The starting design was a nanobody set against a loop-rich face of a Pseudomonas GreA/GreB family elongation factor. All structures and binding effects described here were computed, and none was measured.

Target sequence: MSQAPVDKQLIARQVVEQLGTDLLAAEQAARVAHETATHEENIAENKYDTLGLEAAYLAAGQARRVEEIGLSLRAWRQLQLRPYDKALGIRLSALVLVADENGHEQWLFLGPEGAALKIHIQQQAILVLSPHAPLGQRLLGRHPGDEIELTVAGRVHHHEIIAAY

Starting nanobody: QVQLVESGGGLVQAGGSLRLSCAASGFTGRIYIMAWYRQAPGKEREWVAAISTVNGYTKYADSVKGRFTISRDNAKNTVYLQMNSLKPEDTAVYYCYVETYPDYWGQGTQVTVSA

The two are predicted to dock like this:
Amino acid sequence: MSQAPVDKQLIARQVVEQLGTDLLAAEQAARVAHETATHEENIAENKYDTLGLEAAYLAAGQARRVEEIGLSLRAWRQLQLRPYDKALGIRLSALVLVADENGHEQWLFLGPEGAALKIHIQQQAILVLSPHAPLGQRLLGRHPGDEIELTVAGRVHHHEIIAAY
Amino acid sequence: QVQLVESGGGLVQAGGSLRLSCAASGFTGRIYIMAWYRQAPGKEREWVAAISTVNGYTKYADSVKGRFTISRDNAKNTVYLQMNSLKPEDTAVYYCYVETYPDYWGQGTQVTVSA
């Protein structure tokens, strides 16, 4: 299969743009949280001052989020796009069409960690997920024509793999 | 910097066994698939076996099913290929392949199976 119905470069570009936007927002939030924590440390002399402790905790969480988005963004920028390979099956950078038990179809794109979002390209809704997400784990290494089962809340859901690119 | 170090190749008589290993180091991201390919003189490189690091799923080319076993050591990012009941047609350079954000190939290790 040498031709996907959606250009995978456009998918990757749009995810990179969204992650870039998310990184800027996270950096702004981390800057604000750091300034709040630093201000409260400078004026808080009471060891029982929970506001200073809460601000420091939030600042650390925002810094971790910035780091995580940065790592994801680097992974997506380095992502090598390849056509579907019959030997390896569905793998990172695959564009996959699945159908649920009712025949409802969904486009999926398997990408690096840190981007679990829905995008729209050329009037196609595409769910971006990683191979470590529950559905991604079931898809990795599989082929068009395969059936996969996903158990959610004790209920088994069936999907058929219709196409891969 | 990324390194793939293959070992375990050599000369063996038909019916014998070899165990290839490939140690992967220097990766900053996740590894999703590790695989072995081979290339005999004058032929195209062909896929032999693959293992998913995420779900443990293994796959084999028809020509090696039942004779070759792929496995991995997650703690060391090392993949192995146990090759049993070797045949002269298994003679090839065997390449380690690692799929992450870009793909990486090893430099290859020679396996020669004599009649």
């Amino acid at each position: 299969m040498s031709q996907a119905p959606v250009d995978k470069q456009l998918i990757a570009r749009q995810v990179v743009e969204q992650l870039g936007t998310d990184l800027l927002a996270a950096e702004q939030a981390a800057r604000v949280a750091h300034e709040t924590a630093t201000h409260e440390e400078n004026i808080a002399e009471n060891k029982y001052d929970t506001l200073g402790l809460e601000a420091a905790y939030l600042a650390a969480g925002q810094a971790r989020r910035v780091e995580e988005i940065g790592l994801s963004l680097r992974a997506w920028r380095q992502l090598q796009l390849r056509p579907y390979d019959k030997a390896l099956g569905i793998r990172l950078s695959a564009l996959v069409l699945v159908a649920d038990e009712n025949g409802h179809e969904q486009w999926l794109f398997l990408g690096p960690e840190g981007a679990a979002l829905k995008i729209h390209i050329q009037q196609q809704a595409i769910l971006v997920l990683s191979p470590h997400a529950p559905l991604g784990q079931r898809l990795l290494g599989r082929h068009p024509g395969d059936e996969i089962e996903l158990t959610v809340a004790g209920r088994v859901h069936h999907h058929e793999i219709i196409a891969a690119y | 910097q990324v390194q793939l170090v293959e070992s375990g190749g050599g000369l063996v008589q038909a019916g014998g066994s070899l165990r290839l290993s490939c140690a992967a180091s220097g990766f900053t991201g996740r590894i999703y698939i590790m695989a072995w390919y081979r290339q005999a003189p004058g032929k195209e490189r062909e896929w032999v076996a693959a293992i998913s690091t995420v779900n443990g799923y293994t796959k084999y080319a028809d020509s090696v099913k039942g004779r070759f076993t792929i496995s991995r050591d997650n703690a060391k990012n090392t993949v192995y290929l146990q090759m049993n009941s070797l045949k002269p047609e298994d003679t090839a350079v065997y390449y380690c392949y690692v799929e992450t954000y870009p793909d990486y190939w090893g430099q290859g290790t020679q396996v020669t199976v004599s009649a």

Residues are numbered sequentially along each chain, not by an antibody scheme. In the binder's CDR1, R30 formed a salt bridge with target E113, and Y32 lay near target P131. CDR2 covered the target stretch from Q137 to H143, while framework W47 rested on target A87. In CDR3, E99 and D103 paired with target R91 and R82, and Y101 made a backbone hydrogen bond with target Q80. Each trial was compared with the reference, the best design up to that point.

Trial 1 made the binder mutations Y32R/N55G. Y32 had rested on target L92, P131 and H132, and N55 had hydrogen-bonded to the backbone of target Q137 and L140. The calculation strongly disfavored the pair. No reliable pose emerged, so a charge beside nonpolar residues and a loosened CDR2 were both possible causes.

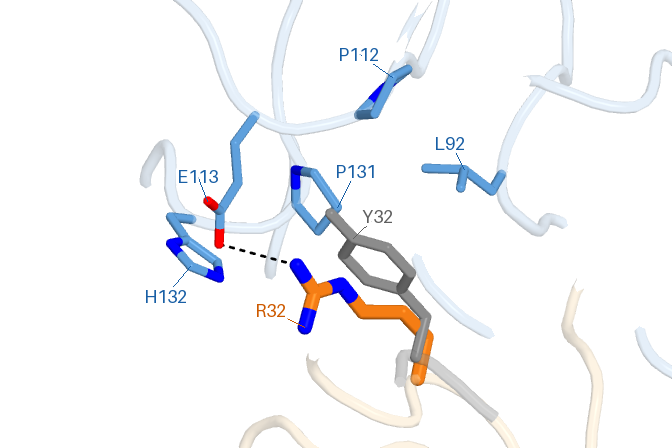
Y32R near target L92, P131 and H132, with the old side chain gray, the new one orange and target residues blue. These views use one predicted model apiece and draw its polar contacts as dashes; the text counts only contacts that most of the models share.

Trial 2, N55F/Y57G, replaced the same asparagine and a tyrosine lying against target G141 and R142. Predicted binding was greatly reduced, and the binder could not be placed with confidence. Losing either the hydrogen bonds or the ring's packing might have been responsible.

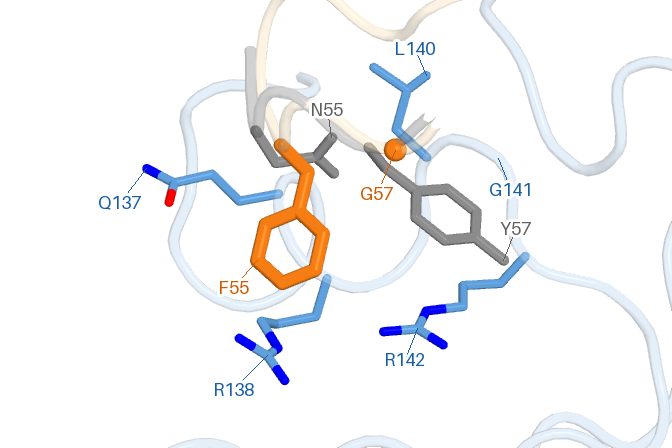
N55F/Y57G beside target Q137, L140, G141 and R142.

In trial 3, K59L changed a lysine that hydrogen-bonded to target H143 and the backbone of target A87, L88 and G141. The mutation was expected to hurt. Leucine packed against L88 and G141 but had no donor to offer their carbonyls, which probably explained the loss.

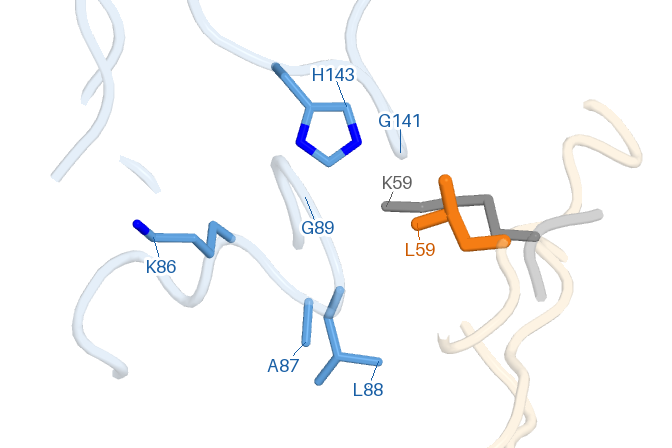
K59L among target A87, L88, G141 and H143.

Trial 4 put a small polar residue into that same hydrogen-bonding site with K59T. It was predicted to destabilize the complex severely. Threonine only grazed target A87, and seemed too short to supply either lysine's bonds or leucine's packing.

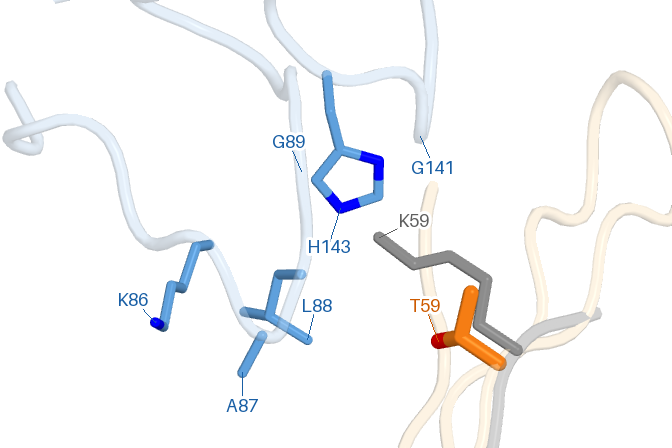
K59T among target A87, L88, G141 and H143.

Trial 5, Y57R, exchanged the ring on target G141 and R142 for a long cation. Predicted binding was essentially unchanged. Arginine covered the same two residues, and that packing apparently made the nearby like charge of R142 tolerable. The starting design remained the reference.

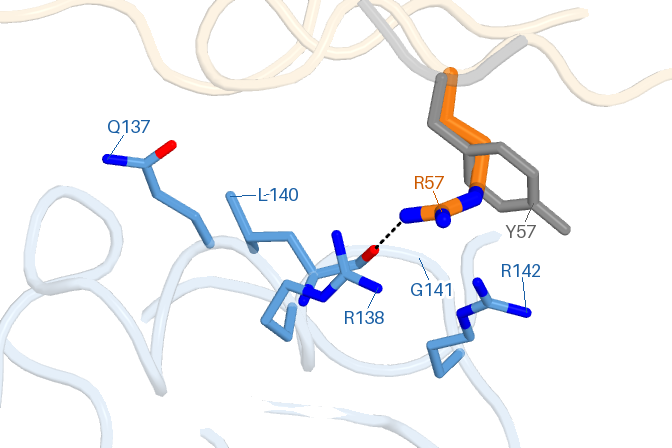
Y57R next to target G141 and R142.

Trial 6 introduced I33T/E99Y. I33 had lightly brushed target L88 and R91, while E99 had formed a salt bridge with R91 and a hydrogen bond to the backbone of target L92. The pair was expected to hurt badly and gave no dependable pose. An aromatic ring may have crowded the space beside R91, though I33T could also have contributed.

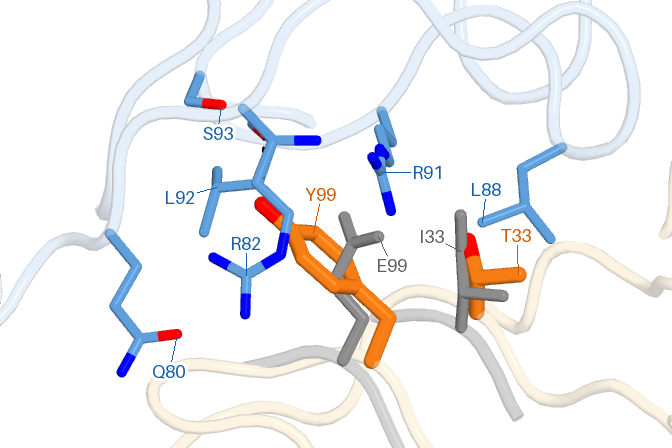
I33T/E99Y near target R82, L88, R91 and L92.

In trial 7, S52V altered a CDR2 serine that only just reached target L140. The calculation favored it, and it entered the reference. Valine packed against L140, and this hydrophobic contact likely outweighed the one lost between binder V54 and target P131.

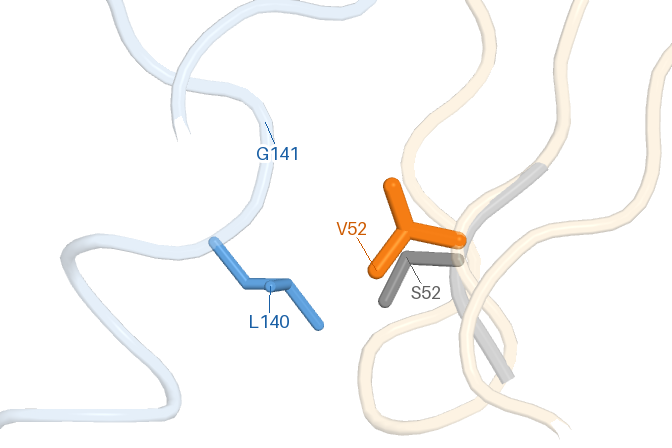
S52V beside target L140 and G141.

Trial 8 was E99L/Y101T. E99 now bridged target R82 and R91, and the Y101 ring touched target A75, Q78, L92 and P112. Predicted binding was sharply reduced, with no trustworthy pose. A branched nonpolar side chain may have fitted poorly between two arginines, but its effect could not be separated from that of Y101T.

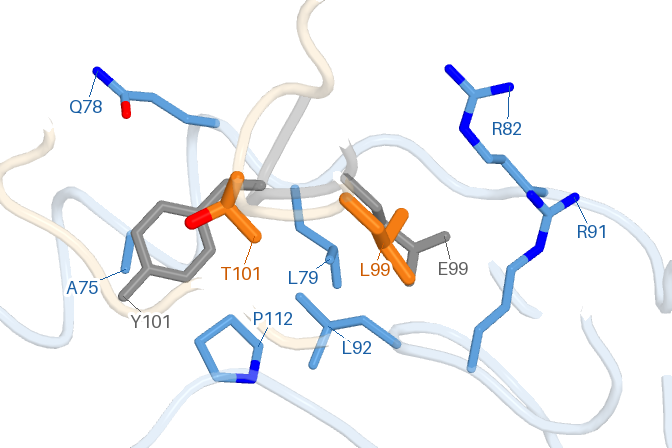
E99L/Y101T with target A75, Q78, R82 and R91.

Trial 9, Y32V/P102S, replaced the tyrosine on target L92 and P131 and a proline in marginal contact with target Q78, Q80 and R82. The pair was predicted to stabilize the complex, and both mutations were carried forward. V32 met target L140, and the S102 backbone hydrogen-bonded to R82, although binder D103 lost its bonds to Q80. The gain could have come from nonpolar packing, from a backbone freed of proline, or from both.

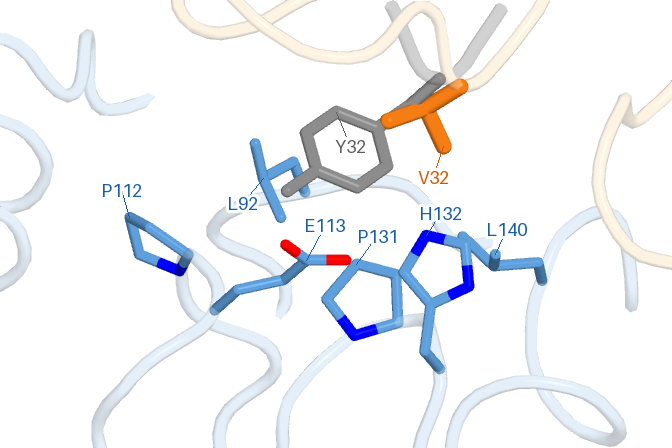
Y32V near target L92, P131 and L140.

In trial 10, Y57S/E99F changed the ring covering target G141 and R142 and the glutamate between target R82 and R91. The calculation heavily disfavored this variant and could not settle its placement. A short residue at 57 and a bulky one at 99 each echoed an earlier loss, so either might have been the cause.

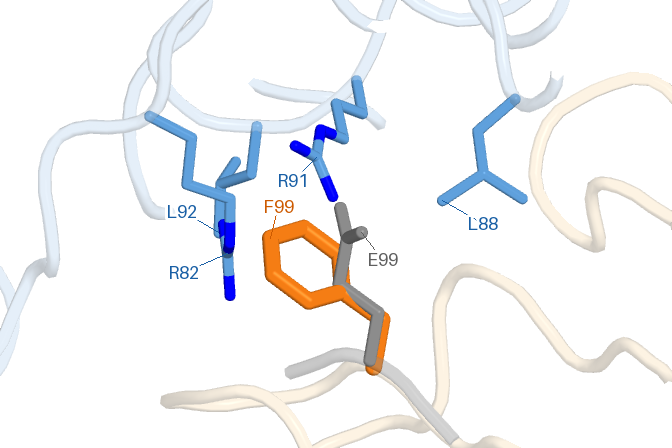
E99F laid onto the earlier design's pose, near target R82, R91 and L92.

Trial 11 tested I33P/Y97N. I33 by now leaned on target R91, while Y97 packed against target L88 and hydrogen-bonded to R91. The mutations were predicted to destabilize the complex greatly. With no reliable contacts to inspect, one could only suppose that proline distorted CDR1 or that asparagine fell short of the target.

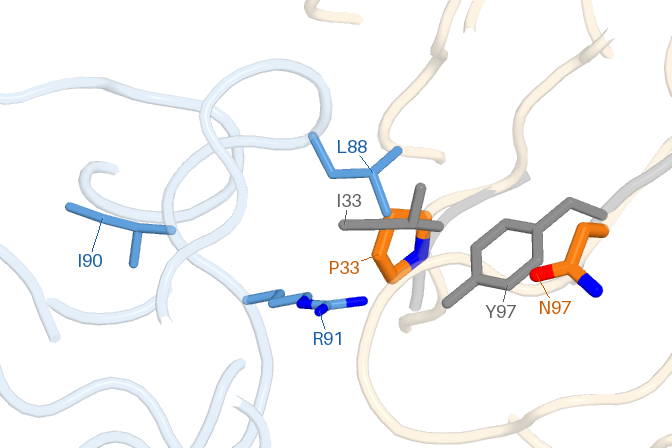
I33P/Y97N laid onto the earlier design's pose, beside target L88, I90 and R91.

Trial 12, E99S/S102V, replaced the glutamate paired with target R82 and R91 and the serine whose backbone bonded to R82. Predicted binding was improved, and this became the reference. S99 hydrogen-bonded to R82, and V102 rested on target Q80. Binder Y101 gained a hydrogen bond to target Q78 and contact with target L79, and binder D103 recovered its backbone bond to Q80. Neither mutation could be credited alone, but the charge at 99 was dispensable here. This suggested that any harm from tyrosine, leucine or phenylalanine there had more to do with bulk or hydrophobicity.

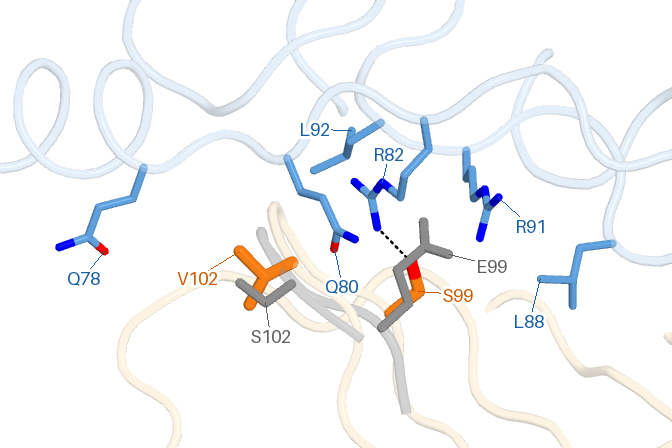
E99S/S102V among target Q78, Q80, R82 and R91.

In trial 13, V102G removed the side chain resting on target Q80. The calculation had no real preference, so valine stayed. The glycine backbone bonded to target R82, while binder Y101 traded its contacts with target Q78 and L79 for one with P112. These changes seemed roughly to cancel.

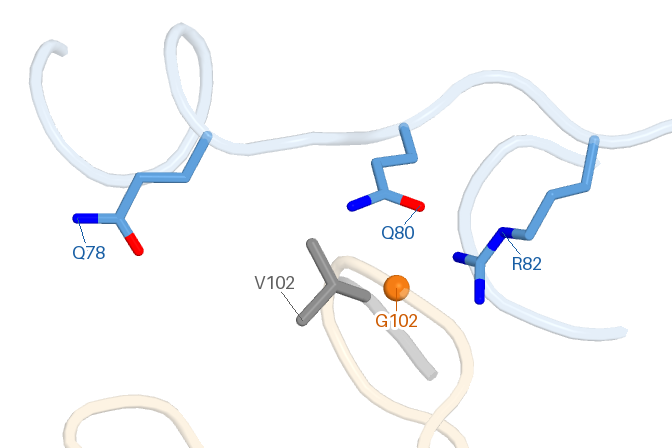
V102G beside target Q78, Q80 and R82.

Trial 14 made R30K/D103N. R30 had held a salt bridge to target E113 and a hydrogen bond to target H132, and D103 had paired with target R82 and R91. The change was expected to hurt. K30 merely touched H132, and N103 kept only a hydrogen bond to R82. The missing salt bridges were the likely cost, though the share of each site was unknown.

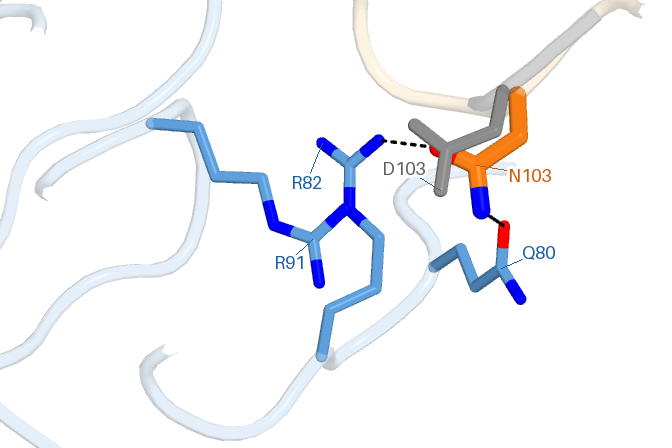
D103N near target Q80, R82 and R91.

Trial 15, Y101N, replaced a ring that lay on target A75, Q78 and L79. Predicted binding stayed about the same, and the reference kept tyrosine. Asparagine hydrogen-bonded to the A75 backbone, still touched L79, and preserved the main-chain bonds to target Q80 and R82. Those bonds may have mattered more than the ring.

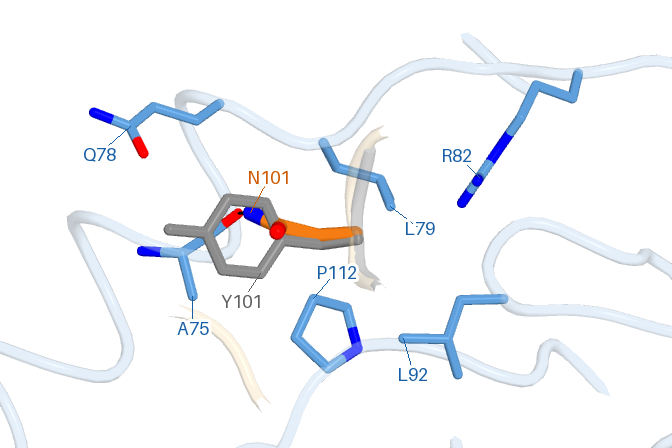
Y101N with target A75, Q78, L79 and R82.

Trial 16, R30K/A35L, changed the arginine on target E113, P131 and H132 together with an alanine that scarcely reached target L88. The pair was strongly disfavored by the calculation and yielded no credible pose. Because R30K had also appeared in the milder loss of trial 14, crowding by leucine at the usually inward-packed position 35 was a plausible, though unproven, added cause.

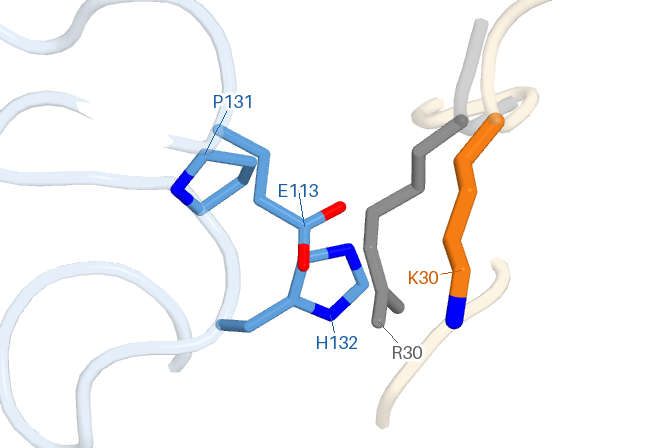
R30K beside target E113, P131 and H132.

The best design was that of trial 12, carrying Y32V/S52V/E99S/P102V relative to the start. Its predicted binding was greatly improved, and its interface was modelled with confidence.

Final nanobody: QVQLVESGGGLVQAGGSLRLSCAASGFTGRIVIMAWYRQAPGKEREWVAAIVTVNGYTKYADSVKGRFTISRDNAKNTVYLQMNSLKPEDTAVYYCYVSTYVDYWGQGTQVTVSA

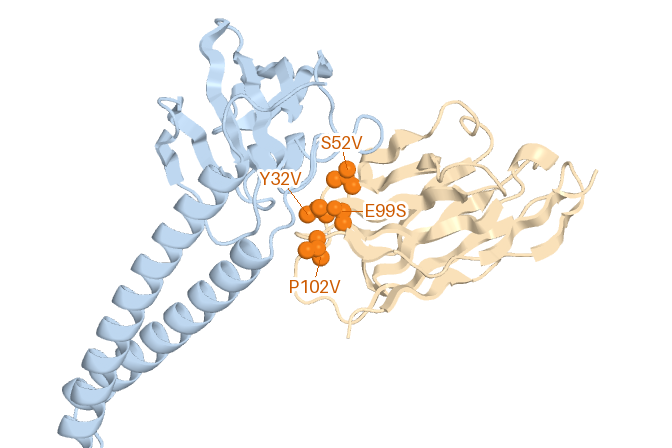
The whole final complex, with the target pale blue, the binder pale orange and the side chains that differ from the start as orange spheres.

Against this target, the predictions favored polar anchors with compact hydrophobic residues between them. The clearest anchor was binder K59, whose long side chain donated hydrogen bonds to the target backbone at A87, L88 and G141. Binder R30 facing target E113 and binder D103 facing target R82 and R91 were preferred as a pair, as were binder I33 and Y97 beside R91. Valine suited binder position 52, next to target L140, and valine at 32 and serine at 99 each belonged to a favored pair. Binder position 57 accepted tyrosine or arginine, both long enough to cover target R142, while 101 and 102 tolerated some variation with CDR3 backbone bonds still in place. The calculations argued against leucine or threonine at 59 and, on the evidence of paired mutations only, against bulky residues at 35, 55 or 99, very short ones at 57, arginine at 32 and proline at 33.